Changing a minibinder against a TrmB domain protein

The target is the transcription regulator TrmB N-terminal domain-containing protein from Natrialbaceae.

Target sequence: MLSETQQRSPTEIDPLPPELESSQGKLVYLFLESTGGATVTDLHRSLGMQKMAILSVLEALSAQGLVERTGTEYAPVAAN

Starting binder: SNLSEEEIEDIVIIIIYFDKYVEEPSDLMFRFNRVLFKIYTPEELQEVFKLSDELYEKYKNEDPEKVLKLYDDFIEKFEHAN

The two are predicted to dock like this:
């Protein structure tokens, strides 16, 4: 895939639907990286996202090997 | 997926309940999330979460006992259906 599939959807709603998951995924990951780890409650309070949406993003990031869960805390997998 | 409007509303009610009342993810939330990934594409899930935001005020005070029954019925119907 060279480039055009990375273009934003031309449909403008708040937020952009086709990129919502990747934008929220990036936001969640950057927050975890900056804090060293967080719970779903921390993310809910800090980012204003619904808890199920946060859980969905975190479990997807975990399946990608980017975060790991210890008890209630999610943290980035040490790669930096 | 071919969920009815009523089934989609039930899912929304459950999402709102978890958001309002559950402090940290529980086994119930993880189980619900796994079933959601079985029946929805990521794009469909985004639309369901957006709908739950829009309907939060409508459903935020649903009776917890009613919501638990909706959850149990949802899991029973979809966890092992193909």
């Amino acid at each position: 895939m060279l480039s055009e599939t990375q273009q934003r959807s031309p449909t403008e709603i708040d937020p952009l639907p086709p990129e919502l998951e990747s934008s929220q995924g990036k936001l969640v990951y950057l927050f975890l990286e900056s804090t060293g780890g967080a719970t779903v409650t921390d993310l809910h309070r800090s980012l204003g996202m619904q808890k199920m949406a946060i859980l969905s993003v975190l479990e997807a990031l975990s399946a990608q090997g980017l975060v790991e869960r210890t008890g209630t805390e999610y943290a980035p997998v040490a790669a930096n | 997926s071919n969920l009815s409007e009523e089934e989609i509303e039930d899912i929304v009610i459950i999402i709102i309940y978890f958001d309002k009342y559950v402090e940290e993810p529980s086994d119930l939330m993880f189980r619900f999330n796994r079933v959601l990934f079985k029946i929805y594409t990521p794009e469909e899930l985004q639309e369901v979460f957006k709908l739950s935001d829009e309907l939060y005020e409508k459903y935020k005070n649903e009776d917890p006992e009613k919501v638990l029954k909706l959850y149990d019925d949802f899991i029973e119907k979809f966890e092992h259906a193909n």

All structures and binding outcomes here are computed predictions, not laboratory measurements.

The first design makes the change Asn33Arg in the binder's second helix, where asparagine rests against target Met52. This variant is predicted to bind far less tightly than its parent, the starting binder. Arginine keeps Met52, reaches target Leu55 and forms a salt bridge with target Glu59. Elsewhere, some contacts appear while others vanish, including binder Ile15 with Met52. The long side chain may unsettle the surrounding fit.

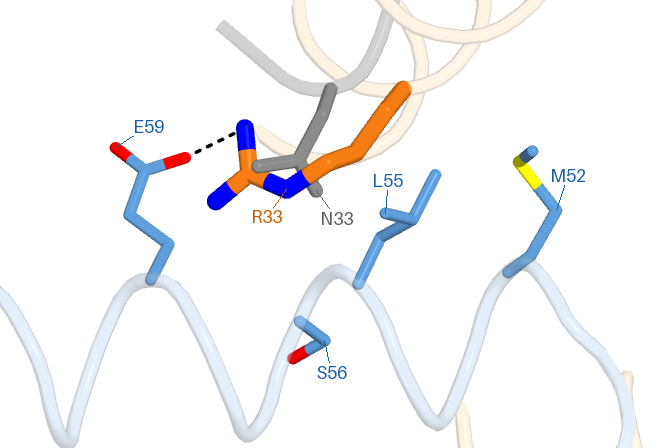
Asn33Arg beside target Met52, Leu55, Ser56 and Glu59, with the old side chain gray, the new one orange and target residues blue. Dashes in these pictures mark polar contacts in a single prediction; the text follows the consensus of the predictions, so the two can differ.

Glu23Arg changes a binder loop residue that forms a salt bridge with target Arg45 and, through its backbone, a hydrogen bond with target Thr41. The modelled interface binds far worse. No reliable binding arrangement emerges, so the contacts cannot tell us why.

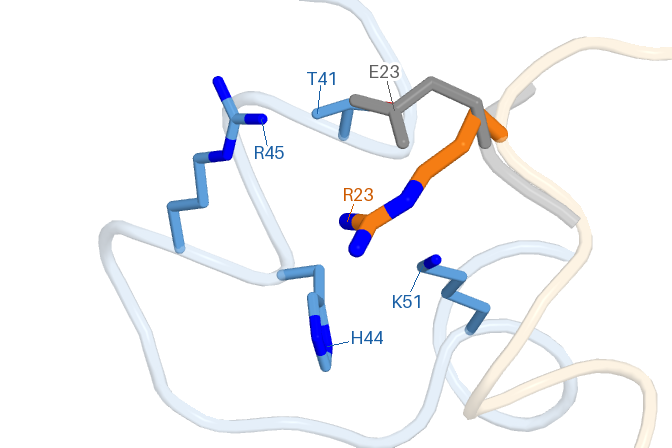
Glu23Arg laid onto the parent's pose, near target Thr41, His44, Arg45 and Lys51.

Asn33Leu puts a hydrophobic side chain in place of the asparagine touching target Met52. The variant is a weaker predicted binder. Leucine touches target Met52, Leu55, Ser56 and Glu59, but binder Met29 loses target Lys51. Both replacements at position 33 reach more of the target yet fare worse, suggesting that extra bulk here disturbs the neighbours.

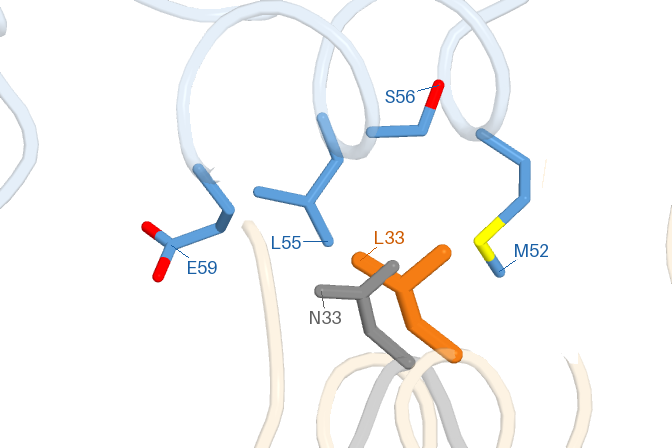
Asn33Leu with target Met52, Leu55, Ser56 and Glu59.

Met29Phe replaces a second-helix methionine nestled against target Lys51, Met52 and Leu55. It pushes predicted binding sharply downward, and the binder cannot be placed with confidence. A rigid ring probably cannot follow a surface that flexible methionine fits.

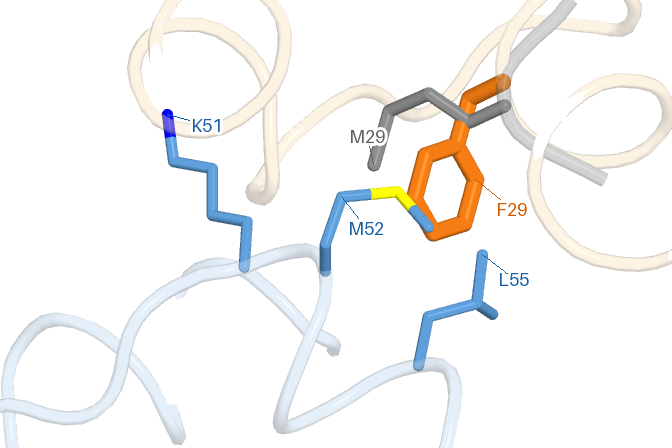
Met29Phe laid onto the parent's pose, beside target Lys51, Met52 and Leu55.

Asp72Glu lengthens an acidic side chain in the fourth helix that has no consistent contact with the target. Following this change, predicted binding is essentially unaltered. Glutamate finds no partner on the target either, and the change is not kept.

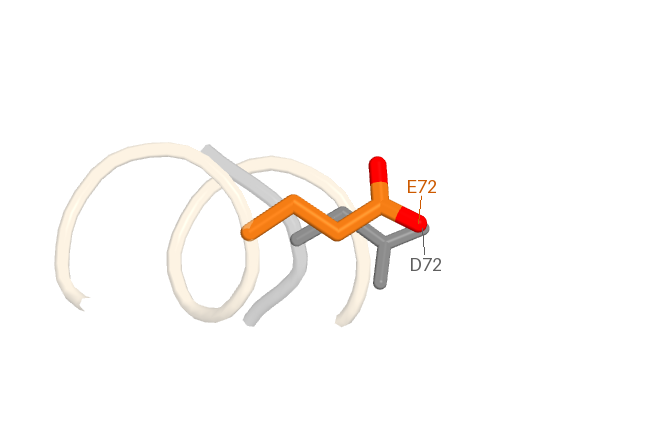
Asp72Glu, with no target residue close enough to draw.

Pro25Leu changes the loop proline that sits against target Val40 and Leu55. This variant is expected to bind much less tightly than the parent, and its placement is uncertain. Proline's compact ring restricts the backbone, so it may both fit this hydrophobic patch and hold the loop in shape.

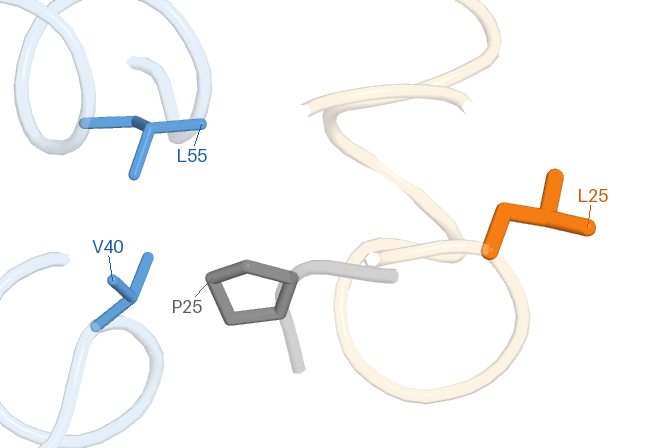
Pro25Leu laid onto the parent's pose, beside target Val40 and Leu55.

Phe49Trp enlarges a third-helix aromatic residue lying against target Met52, Ala53 and Ser56. The modelled interface binds better, and this design becomes the parent. Tryptophan touches the same residues, so its broader ring probably covers them more fully, with the small alanine and serine leaving room for it.

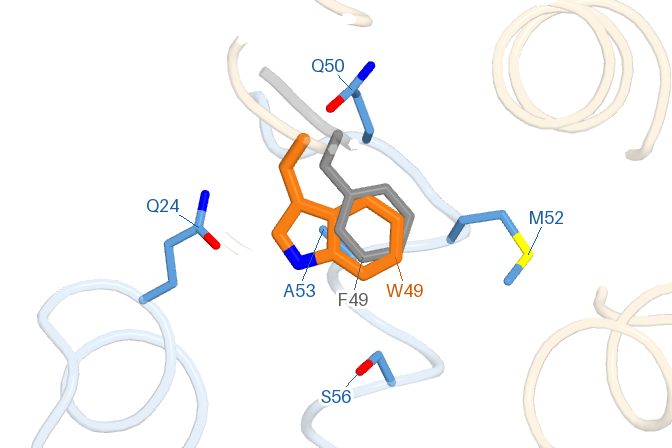
Phe49Trp with target Gln24, Gln50, Met52, Ala53 and Ser56.

Leu45Ser changes a third-helix leucine that only grazes target Ser56. The variant is a far weaker predicted binder. Serine makes no lasting target contact, and binder Phe37 loses Ser56 while binder Asn33 gains target Leu55. Leucine may brace the binder's helices against each other, a job that a small polar residue would do poorly.

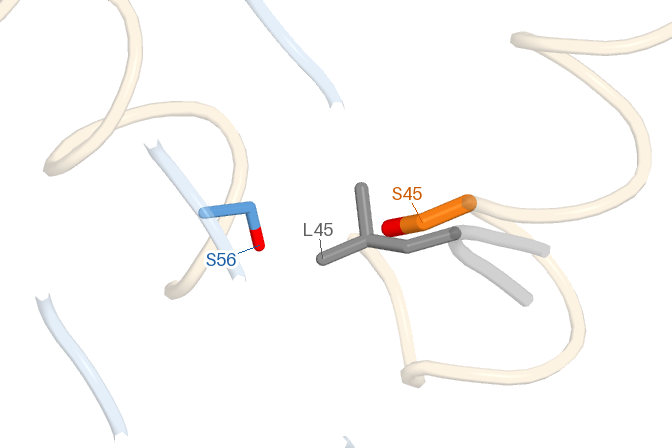
Leu45Ser near target Ser56.

Phe37Lys puts a flexible, charged side chain in the second helix, where phenylalanine leans on target Ser56. It moves predicted binding upward and joins Phe49Trp in the parent. Lysine still lies against Ser56 and adds a hydrogen bond to its backbone, although binder Asn33 loses target Met52. A side chain that can donate a hydrogen bond seems to suit this polar spot.

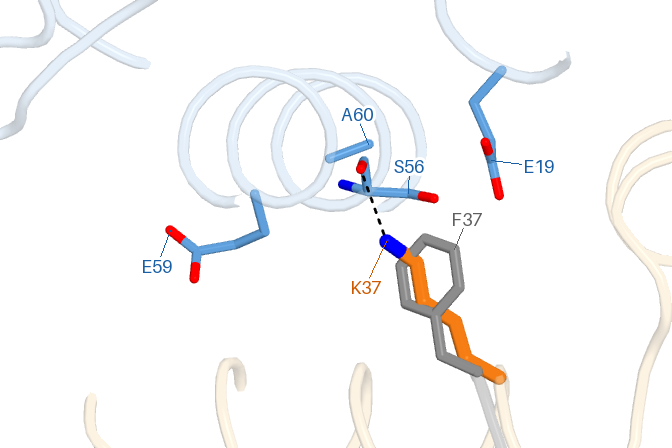
Phe37Lys with target Glu19, Ser56, Glu59 and Ala60.

Glu43Lys reverses the charge of a third-helix residue with no regular partner on the target. Computed binding is about the same afterward, and the parent stays. Lysine also fails to engage the target, which probably explains why the charge matters so little.

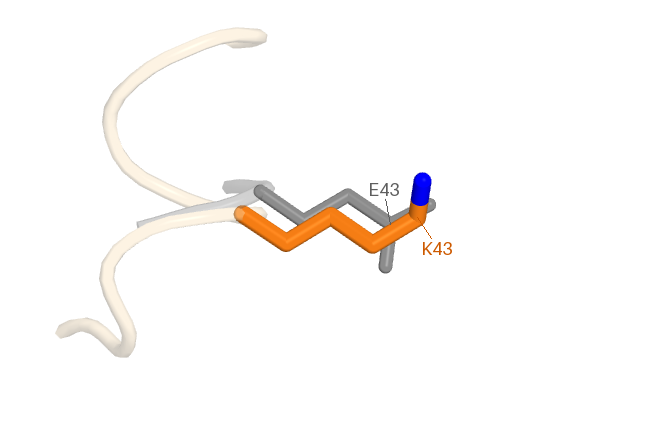
Glu43Lys, with no target residue near enough to show.

Lys37Leu replaces the lysine that touches target Ser56 and bonds to its backbone. This variant is predicted to bind less tightly than the parent. Leucine only brushes Ser56, and binder Asn33 picks up packing and a hydrogen bond there without making up the difference. Lysine has now outperformed two hydrophobic residues, which supports a role for its reach and polar tip.

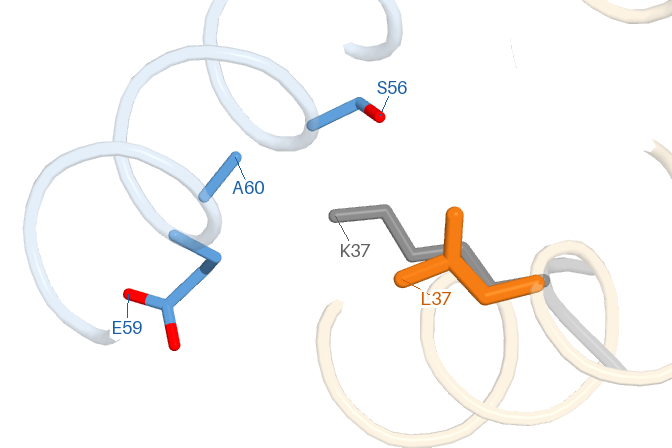
Lys37Leu with target Ser56, Glu59 and Ala60.

Ser52Leu changes a serine in the binder's third helix that hydrogen bonds to target Gln50. The modelled interface binds far worse, with no dependable arrangement of the two chains. Leucine's side chain cannot make that bond and may also be too large for the space.

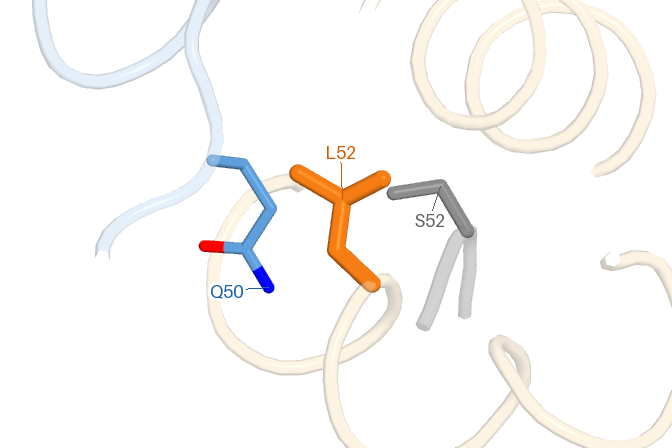
Ser52Leu laid onto the parent's pose, beside target Gln50.

Phe18Leu shrinks a first-helix side chain that rests on target Met52. The variant is a weaker binder in the prediction. Leucine still touches Met52, but binder Glu24 loses a hydrogen bond to the backbone of target Thr41. Aromatic rings often pack well against methionine, and this one may also help position the nearby loop.

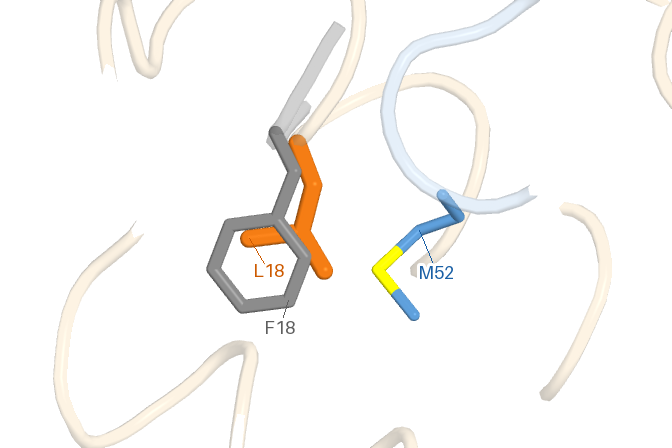
Phe18Leu beside target Met52.

Leu28Arg puts a charge on a second-helix position that has no sustained contact with the target. It pushes predicted binding upward and is carried into the parent. Arginine makes no sustained contact either, and binder Trp49 loses a backbone hydrogen bond to target Gln50. The contacts do not explain this gain.

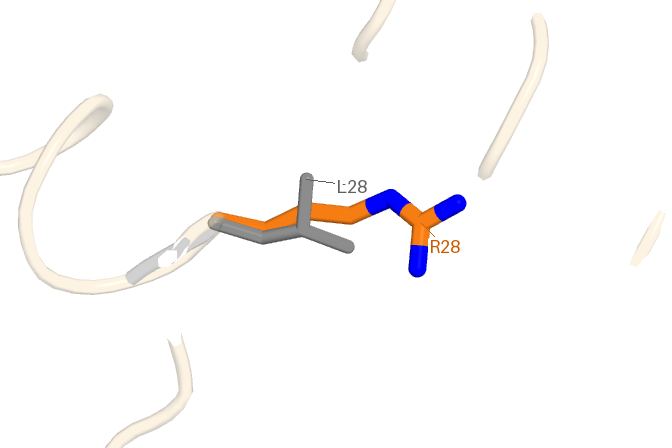
Leu28Arg, with no target residue close enough to draw.

Pro25Leu is now made on this parent, again replacing the proline against target Val40 and Leu55. Following the change, predicted binding is greatly reduced, and once more the binder has no clear placement. The gains elsewhere apparently cannot substitute for what proline gives the loop.

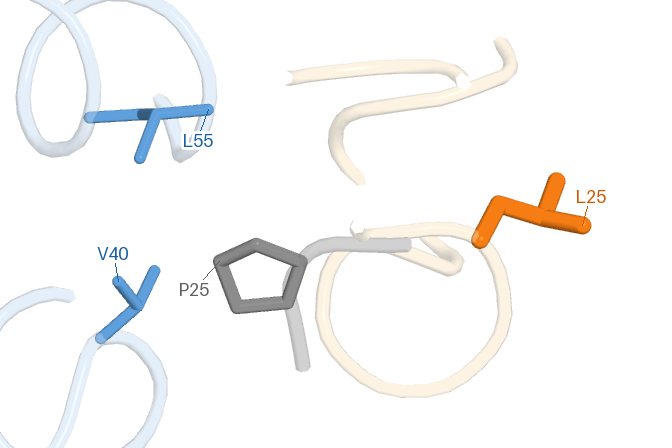
Pro25Leu laid onto the current parent's pose, near target Val40 and Leu55.

Glu23Lys reverses the charge of the loop glutamate that pairs with target Arg45 and bonds through its backbone to target Thr41. This variant is predicted to bind about as tightly as the parent and is not kept. Lysine retains the backbone bond and loses the salt bridge. That bridge therefore looks dispensable, and charge reversal alone is unlikely to explain Glu23Arg. Arginine's bulkier tip may matter, though the two changes are made on different parents.

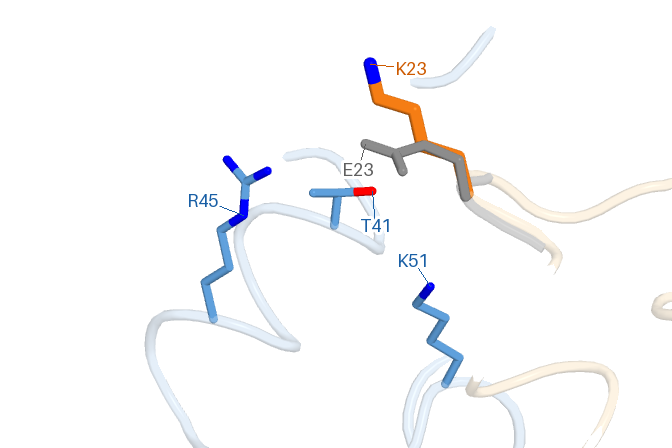
Glu23Lys with target Thr41, Arg45 and Lys51.

The best design overall is Leu28Arg+Phe37Lys+Phe49Trp. It is predicted to bind far better than the starting binder, and its interface is modelled with confidence.

Final binder: SNLSEEEIEDIVIIIIYFDKYVEEPSDRMFRFNRVLKKIYTPEELQEVWKLSDELYEKYKNEDPEKVLKLYDDFIEKFEHAN

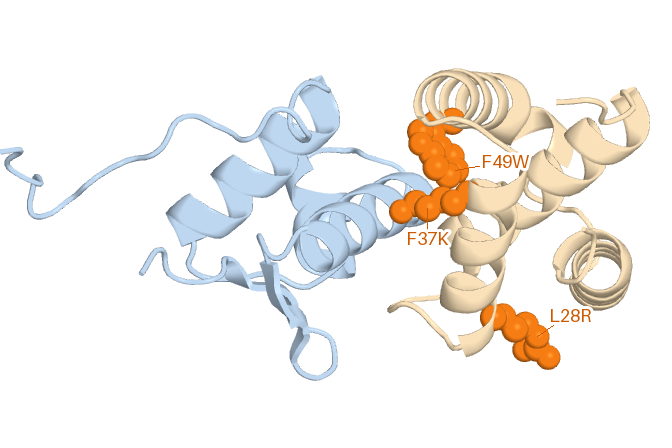
The whole final complex, with the target pale blue, the binder pale orange and side chains that differ from the start as orange spheres.

Against this target, the predictions favor a close hydrophobic fit around target Met52 and Leu55, supplied by binder Ile15, Phe18, Pro25, Met29, Phe30, Phe32 and Trp49. Among the binder residues compared, they prefer an aromatic ring at 18, proline at 25, flexible methionine at 29 and the larger tryptophan at 49.

Polar contacts surround that patch. The predictions favor lysine at binder position 37, reaching the backbone of target Ser56, and a small hydrogen-bonding serine at binder position 52, facing target Gln50. Binder Asp19 and loop residues 22 to 24 bond to target Lys51 and the stretch from Thr39 to Thr41, often through backbone atoms. Away from close contact, the preferred binder residues are leucine at 45, probably for support, and arginine at 28, for reasons that remain unclear.

The binder changes that the predictions disfavor are added bulk at 33 or 52, a rigid ring at 29, arginine at 23, serine at 45, and leucine at 18, 25 or 37. A side chain that touches more of the target is not enough, since new contacts can come at the expense of the existing fit.